# Reading the interface between a minibinder and a DUF6036 protein

The target is a bacterial DUF6036 domain-containing protein: MPLRELKHPHQVEDWLIELSQQLTQPARLILIGSGALLWHAFQRGITVPLPENSMDVDPITDSDEVARLCYDALIGSEFEQKHGWHVNLMPELALREFPSGWENRAGRKNYGKLEVTVPSPADLMVPKRKRDEPRDRAHGAWAESVGLLT

The starting design is a 69-residue minibinder: MTKEEKLQAVYDAKVALSKVVLASIAEVRKRYGGDPVLSKANMRKVQVANFEGMLALDEIEREARKLPN

A model of the two together, with the target as the first chain:
Amino acid sequence: MPLRELKHPHQVEDWLIELSQQLTQPARLILIGSGALLWHAFQRGITVPLPENSMDVDPITDSDEVARLCYDALIGSEFEQKHGWHVNLMPELALREFPSGWENRAGRKNYGKLEVTVPSPADLMVPKRKRDEPRDRAHGAWAESVGLLT
Amino acid sequence: MTKEEKLQAVYDAKVALSKVVLASIAEVRKRYGGDPVLSKANMRKVQVANFEGMLALDEIEREARKLPN
């Protein structure tokens, strides 16, 4: 049975802290997908779990060091067996689904040597609304109900 | 094949893809580890192949979720 245990906002924050502690060089990471919504929730003190649990976190990076650490957490890895979710490393071209100017609306946070950029909740919903699957609708309803989209 | 069996098969295919990706990364390092330009270029090819493969499997998963139980 597929592992779908990513639902609590703290899980994404905890992973970013652990990732940053393993870095030897400065690095940048852009976080997208449902994990990015959980990141926003954490920053706002929201503890309500995501409905329709997610399987993965979706980072984008130009850092070889971060990419290596993400490959250690791919689907089927020991990381996934321990945590119940995996890392799905995304190419930079995935950012083309977001409206122009998303960078100016994005949240940012430094974790030691790791600079994390996260598209705004409204921008994160754009590809989800285009896809419009039941899970996407559930994630959108959750985001609205907890105040991320207002 | 039931809906649940098809969804499990898609998950298993994603795991199989990840194993091939890891093996390909190891091969790039073995063949091109002494040449940073070729190593980086071939790593990017593996990354793109992984993304395209996962995207195709996501599409199959999406269709499977429309099936009745």
């Amino acid at each position: 049975m597929p592992l779908r245990e990513l639902k609590h906002p703290h899980q994404v924050e905890d992973w970013l802290i652990e990732l940053s502690q393993q870095l030897t060089q400065p690095a940048r990471l852009i976080l997208i997908g449902s994990g990015a919504l959980l990141w926003h929730a954490f920053q706002r003190g929201i503890t309500v779990p995501l409905p329709e649990n997610s399987m993965d976190v979706d980072p984008i990076t130009d850092s070889d060091e971060v990419a290596r650490l993400c490959y250690d957490a791919l689907i089927g890895s020991e990381f996934e067996q321990k945590h119940g979710w995996h890392v799905n490393l995304m190419p930079e071209l995935a950012l083309r689904e977001f409206p122009s100017g998303w960078e100016n609306r994005a949240g940012r946070k430094n974790y030691g040597k790791l600079e994390v950029t996260v598209p705004s909740p409204a921008d994160l919903m754009v590809p989800k609304r285009k896809r419009d699957e039941p899970r996407d609708r559930a994630h959108g309803a959750w985001a609205e109900s907890v105040g991320l989209l207002t | 094949m039931t809906k649940e069996e098809k969804l499990q098969a898609v998950y298993d295919a994603k795991v199989a893809l990840s194993k091939v990706v890891l093996a390909s990364i190891a091969e790039v390092r073995k063949r091109y580890g002494g040449d940073p330009v070729l190593s980086k270029a071939n790593m990017r090819k593996v990354q793109v192949a992984n993304f395209e493969g996962m995207l195709a499997l996501d599409e199959i998963e999406r269709e499977a979720r429309k099936l009745p139980n």

The site has two nonpolar patches. Target Tyr71, Leu74 and Ile75 meet the binder's first helix, while the stretch around target Met90 and Pro91 meets its second. Charged target residues, including Arg4, Asp64, Arg68, Glu80, Arg131, Glu133 and Arg135, also line the site.

All structures and binding outcomes here come from computation, and none has been measured. Each mutant is built on and compared with the current lead, the best design up to that point.

## 1. R65E

R65E is predicted to boost binding. In the starting design, Arg65 on the binder's second helix sits close to target Arg4 and Arg135, crowding positive charges together. Glutamate forms salt bridges with both, so the gain plausibly comes from turning repulsion into attraction. This mutant becomes the current lead.

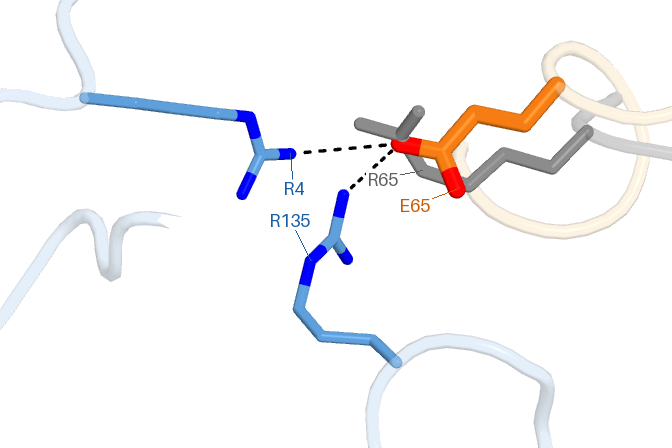
R65E beside target Arg4 and Arg135, with the old side chain in gray, the new one in orange and target residues in blue. Throughout, dashed lines are the polar contacts of just the one model drawn; the text follows the consensus of the predictions, so the two can differ.

## 2. S18M

S18M is predicted to be deleterious. Ser18, on the binder's first helix, rests against target Leu74 and hydrogen-bonds to the backbone of Ile75. Methionine touches both residues but gives up the hydrogen bond, and its long, flexible side chain may fit too poorly to compensate. The current lead keeps serine.

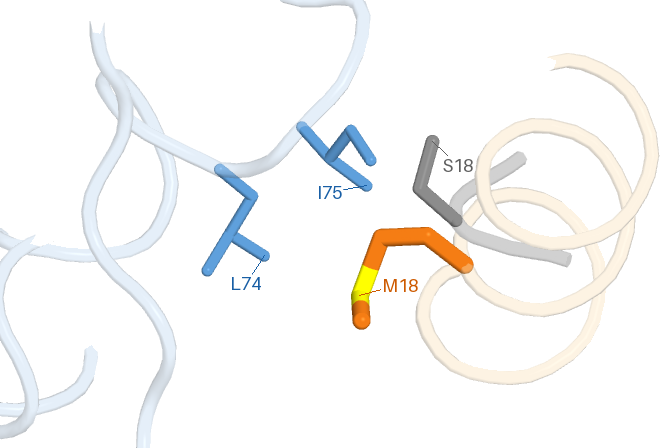
S18M with target Leu74 and Ile75.

## 3. K14M

The substitution K14M is predicted to diminish binding and is set aside. Either side chain at this first-helix position lies against target Ile75. Elsewhere, however, binder Glu4, Tyr11 and Val15 lose their packing against target Met1, Glu80 and Ile75, respectively, suggesting that methionine disturbs how the helix sits.

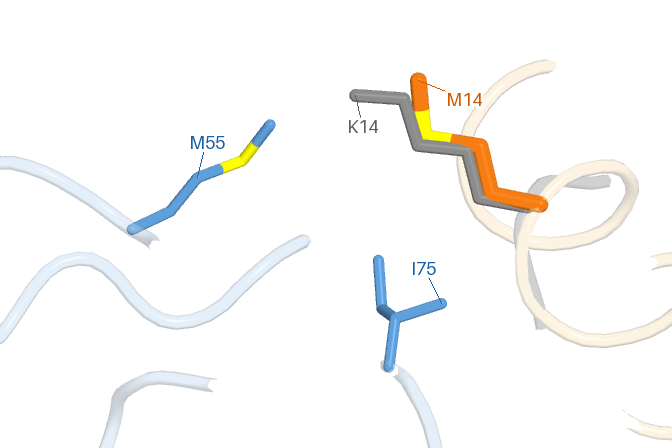
K14M near target Met55 and Ile75.

## 4. Q8F/E65Y

Together, Q8F/E65Y are predicted to be damaging. On the first helix, binder Phe8 packs against target Met1, whose backbone the glutamine hydrogen-bonds. Binder Tyr65 only grazes target Arg4, forfeiting the salt bridges to Arg4 and Arg135. Either loss of polar contact could contribute, and neither substitution is kept.

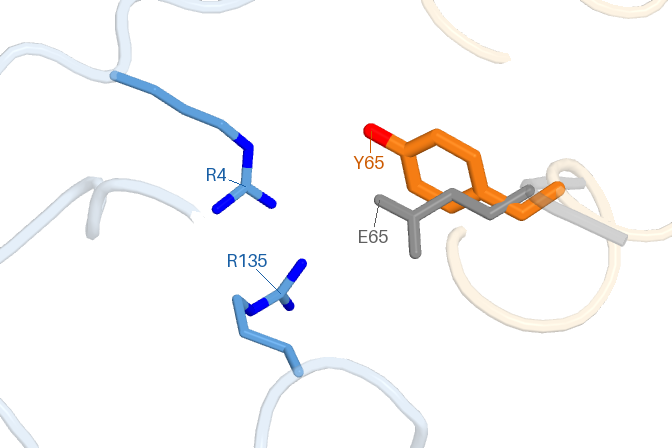
E65Y with target Arg4 and Arg135.

## 5. V15F/R62D

V15F/R62D is predicted to diminish binding sharply and is dropped. In the current lead, first-helix Val15 nestles against target Ile75 and Gly76, while second-helix Arg62 forms a salt bridge with target Glu133. The mutant cannot be placed reliably on the target. Phenylalanine may be too bulky and aspartate may repel Glu133, but their effects cannot be separated.

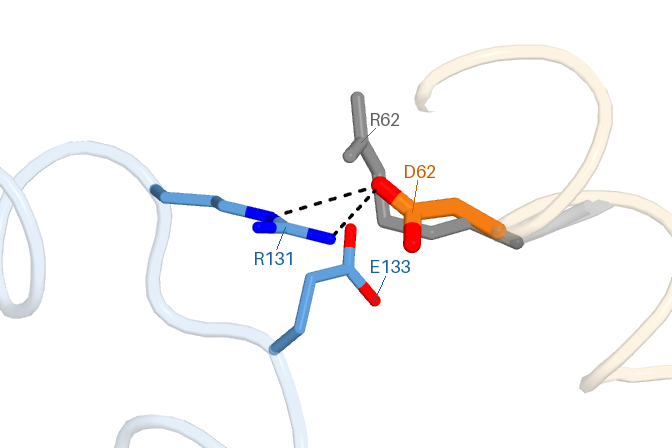
R62D near target Arg131 and Glu133.

## 6. K14Y

K14Y is predicted to be strongly deleterious. Binder Lys14 lies along target Ile75, but with tyrosine there is no dependable model of the complex to inspect. Since methionine also fares worse, the position may favor lysine's combination of a slender chain and a charged tip. Lysine stays.

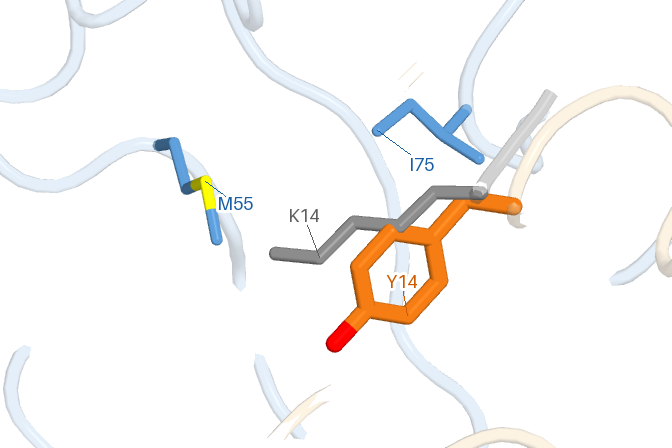
K14Y alongside target Met55 and Ile75.

## 7. F51Y

The substitution F51Y is predicted to be beneficial. Phe51, on the binder's second helix, covers target Met90, Pro91 and Leu93 in the current lead. Tyrosine preserves these contacts and also reaches Ala94. Its hydroxyl appears to extend a ring that already suits this patch, and the mutant becomes the current lead.

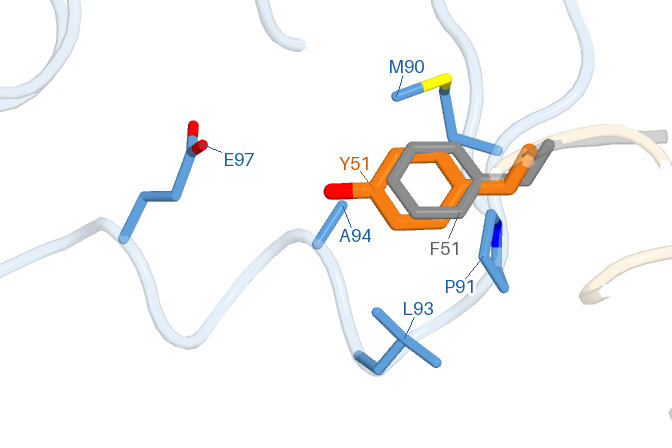
F51Y with target Met90, Pro91, Leu93, Ala94 and Glu97.

## 8. Y11Q/E65R

Y11Q/E65R is predicted to be severely damaging and is not carried forward. Tyr11, on the binder's first helix, contacts target Pro2, Met55 and Ile75 and hydrogen-bonds to Glu80. Glutamine removes that ring, while E65R restores the positive charge that faces target Arg4 and Arg135 in the starting design. Both could hurt, although the mutant's placement is too uncertain to show how.

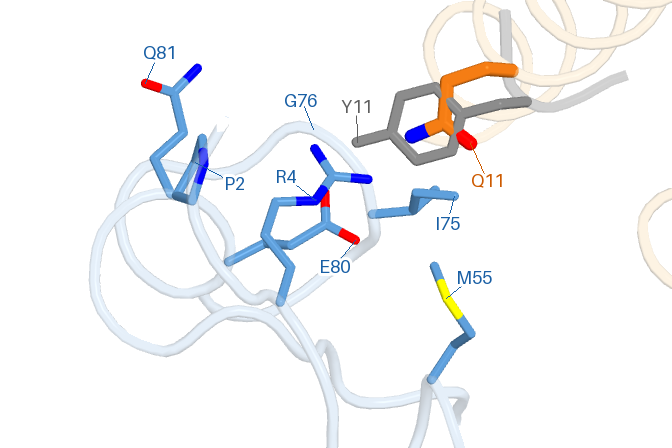
Y11Q among target residues including Pro2, Met55, Ile75 and Glu80.

## 9. S18T

A boost in binding is predicted for S18T, which joins the current lead. Binder Thr18 packs against target Leu74 and Ile75 without serine's hydrogen bond, and binder Val48 loses contact with target Leu93. Methionine at position 18 touches the same residues yet fares worse, so contacts alone do not explain the gain. Threonine's compact, branched shape may simply fit better.

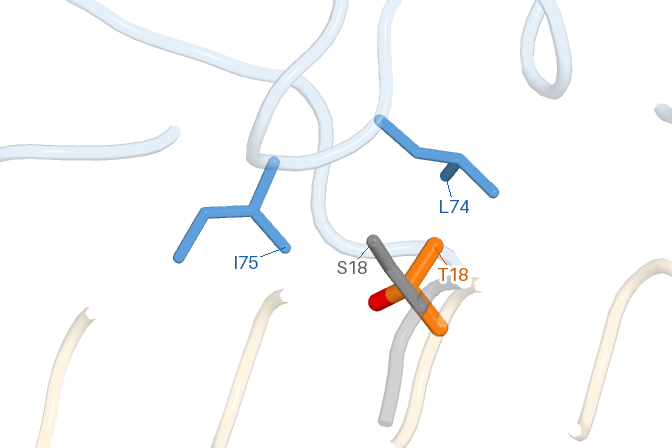
S18T beside target Leu74 and Ile75.

## 10. K14M/L22Q/N50M

The combination K14M/L22Q/N50M is predicted to diminish binding greatly and is discarded. No trustworthy bound arrangement emerges. K14M is already unfavorable alone, and L22Q puts a polar amide where the binder's first helix meets target Tyr71 and Leu74, possibly adding to the cost. Binder Asn50, on the second helix, only brushes target Leu89, and the effect of replacing it is unknown.

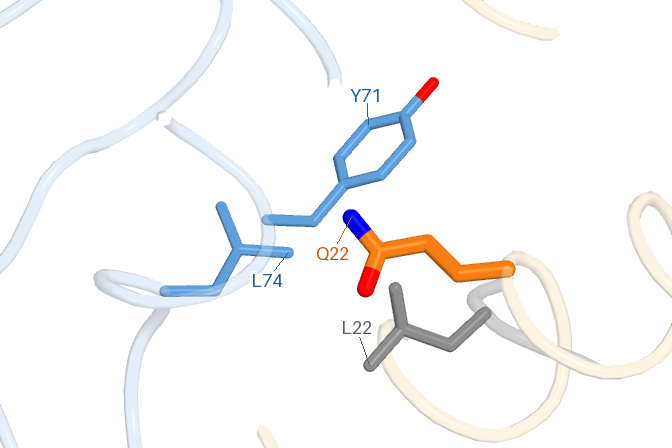
L22Q near target Tyr71 and Leu74, with the mutant overlaid on the earlier design's pose.

## 11. E4A

E4A is predicted to be neutral. Glu4, early in the binder's first helix, leans on target Met1, whereas alanine makes no lasting contact. That interaction with the very end of the target chain seems to be worth little. The current lead is unchanged.

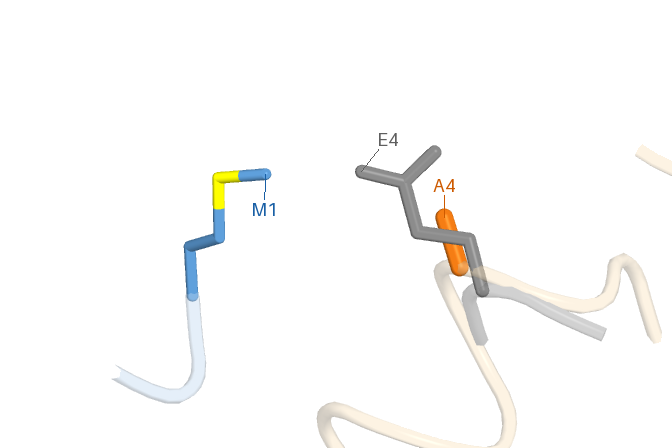
E4A next to target Met1.

## 12. Y11I/R29K

For Y11I/R29K, the predicted effect is strongly deleterious. Binder Ile11 still touches target Pro2 but loses tyrosine's contact with Ile75 and its hydrogen bond to Glu80. Further along the first helix, Lys29 lets go of target Arg68, which Arg29 touches despite their like charges. Both mutants lacking Tyr11 fare very badly, hinting that it matters, though neither isolates it. The pair is rejected.

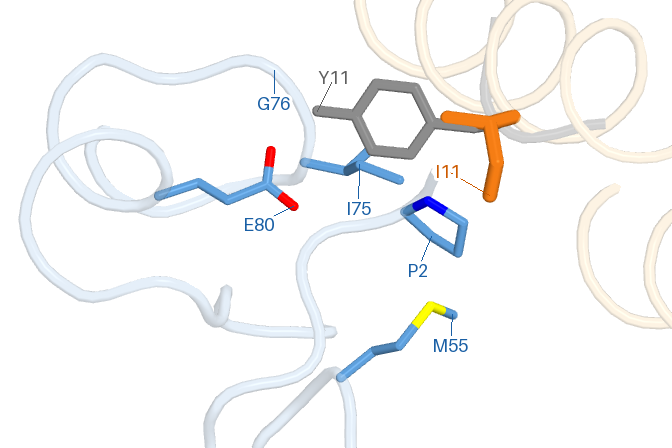
Y11I with target Pro2, Met55, Ile75, Gly76 and Glu80.

## 13. R62Q

R62Q is predicted to be tolerated, with no clear gain, so the current lead stands. Binder Gln62 lies against target Arg131 and Glu133 much as arginine does, without placing a positive charge near Arg131. With target charges of both signs nearby, going neutral may remove about as much attraction as repulsion.

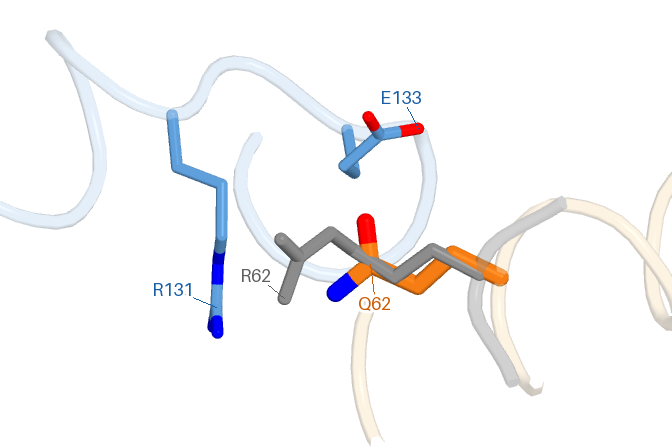
R62Q beside target Arg131 and Glu133.

## 14. V15Y

On its own, V15Y is predicted to be highly damaging. Binder Val15 sits against target Ile75, while tyrosine loses that contact and meets Gly76 instead. A large ring probably cannot fit where the helix approaches this loop, a reading consistent with the earlier mutant containing V15F. Valine is retained.

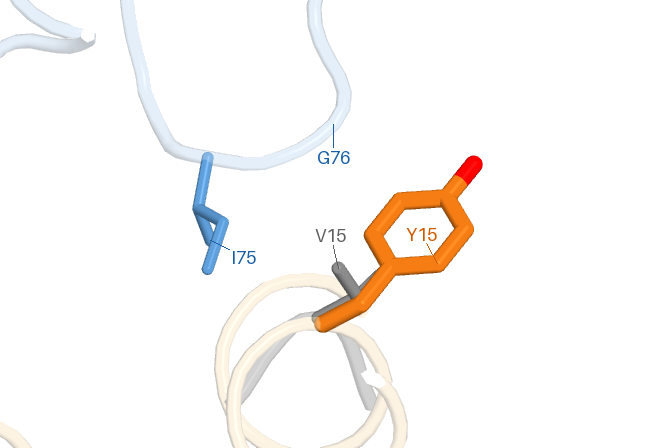
V15Y with target Ile75 and Gly76.

## 15. E4A/R29E/Q47L

E4A/R29E/Q47L is predicted to be advantageous and becomes the current lead. Binder Glu29 replaces a like-charge encounter with a salt bridge to target Arg68. On the second helix, Leu47 packs against target Leu89, whereas glutamine only skims Pro91. Ala4 again gives up target Met1.

Elsewhere, binder Lys40 gains a hydrogen bond to the backbone of target Asp62 and a salt bridge to Asp64. Binder Val48 reaches target Pro91, while binder Lys66 loses its bridge to target Glu133. Since E4A alone is neutral, the benefit likely comes from R29E, Q47L or both.

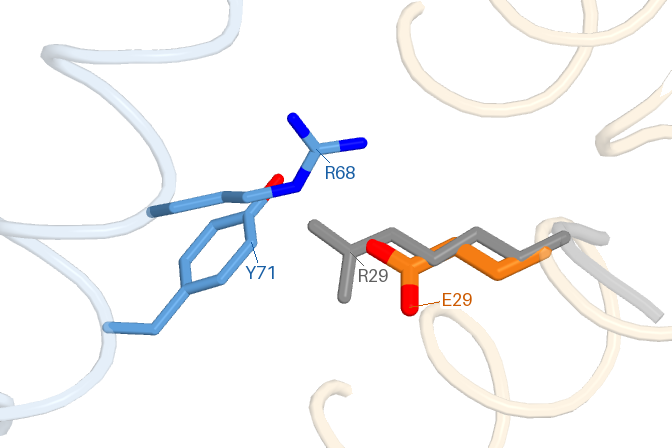
R29E near target Arg68 and Tyr71.

## 16. M43K

M43K is predicted to leave binding about the same and is not adopted here. Met43, on the binder's second helix, scarcely reaches target Tyr71. Lysine forms a salt bridge with target Asp64 but also approaches the positive Arg68, and binder Tyr51 loses contact with target Leu93. These gains and costs may cancel.

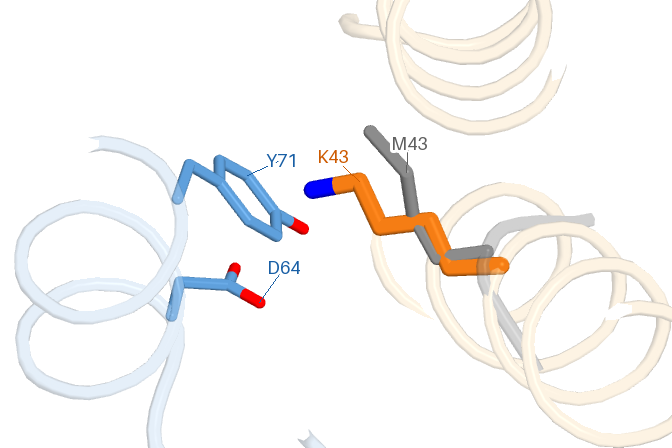
M43K with target Asp64 and Tyr71.

## 17. V21F/M43K

The pair V21F/M43K is predicted to boost binding. Val21, on the binder's first helix, has no consistent target contact, but phenylalanine reaches target Tyr71 and Leu74. Binder Lys43 behaves as before, and binder Leu47 extends onto target Met90 and Pro91. Because M43K alone is neutral, the new aromatic packing is the likelier cause, though the substitutions could cooperate. Both enter the current lead.

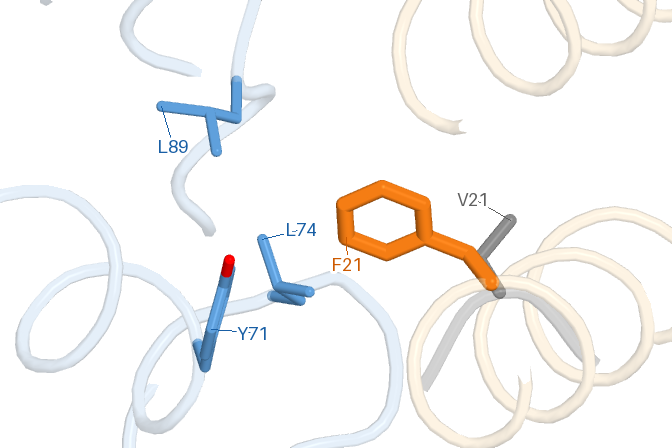
V21F alongside target Tyr71, Leu74 and Leu89.

## 18. A4W/R62K

A neutral effect is predicted for A4W/R62K. Binder Trp4 rests on target Met1, which alanine hardly reaches, and binder Lys62 preserves arginine's salt bridge to target Glu133. Meanwhile, binder Tyr51 slips off target Ala94. Contact with Met1 again appears to offer little, and neither substitution is taken forward.

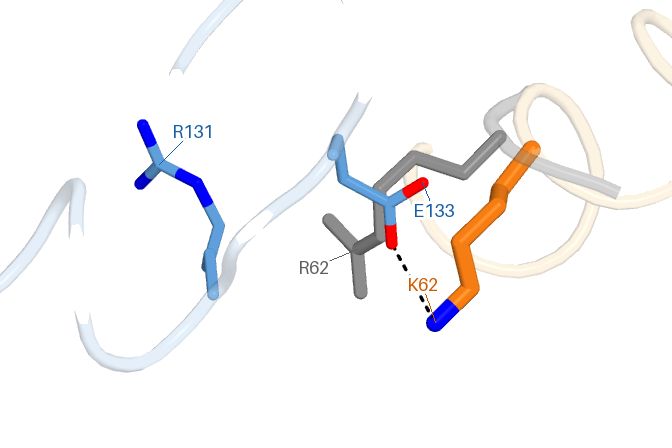
R62K with target Arg131 and Glu133.

## 19. P36N/N50T/R62N

P36N/N50T/R62N is predicted to be tolerated without improving on the current lead, which stays. Second-helix positions 36 and 50 make no persistent target contact before or after. Binder Asn62 touches target Glu133 without a salt bridge, but binder Lys66 forms one, perhaps compensating. Target Asp64 loses its bridge to binder Lys40 and gains a like-charged neighbor in binder Asp35, with no evident net cost.

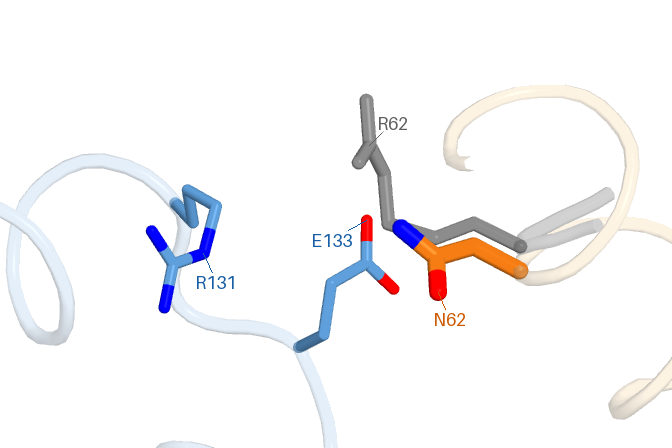
R62N near target Arg131 and Glu133.

## The final design

The best design overall is mutant 17, which carries E4A/S18T/V21F/R29E/M43K/Q47L/F51Y/R65E relative to the start. It is predicted to bind far better than the starting design, and its interface is modelled with confidence.

Its sequence is: MTKAEKLQAVYDAKVALTKVFLASIAEVEKRYGGDPVLSKANKRKVLVANYEGMLALDEIEREAEKLPN

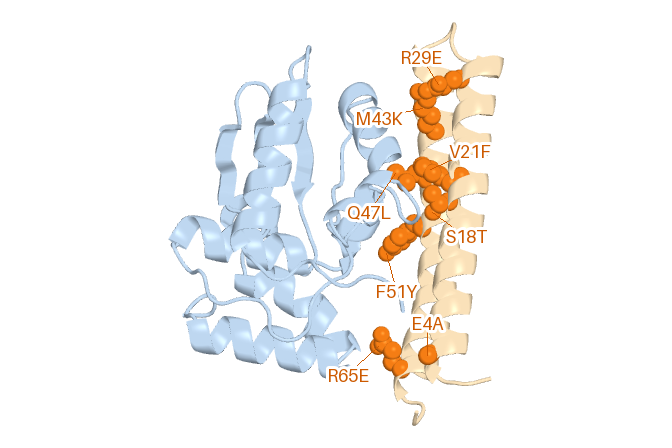
The final complex, with the target in pale blue, the binder in pale orange and side chains that differ from the start as orange spheres.

## What this target wants from a binder

Along the binder's first helix, the predictions favor side chains sized to the target's Tyr71, Leu74 and Ile75 patch: compact Val15 and Thr18, then aromatic Phe21 beside nonpolar Leu22 and Ile25. Lys14 is preferred to both replacements tried. Tyr11 supplies a ring and a hydrogen bond to target Glu80, although it and Leu22 are varied only in combinations.

On the second helix, the favored design covers the target's Leu89 to Ala94 stretch with Leu47, Val48 and Tyr51. It also matches charges: binder Glu65 faces target Arg4 and Arg135, Glu61 faces Arg4, and first-helix Glu29 faces Arg68, while binder Lys40 and Lys43 pair with target Asp64. Of these charged residues, only Glu65 shows a predicted benefit in isolation. Binder positions 4 and 62 accept several side chains.

The predictions argue against large rings at binder positions 14 and 15, methionine at 14 or 18, and positive charge at 65. They also suggest caution about removing Tyr11 or making position 22 polar.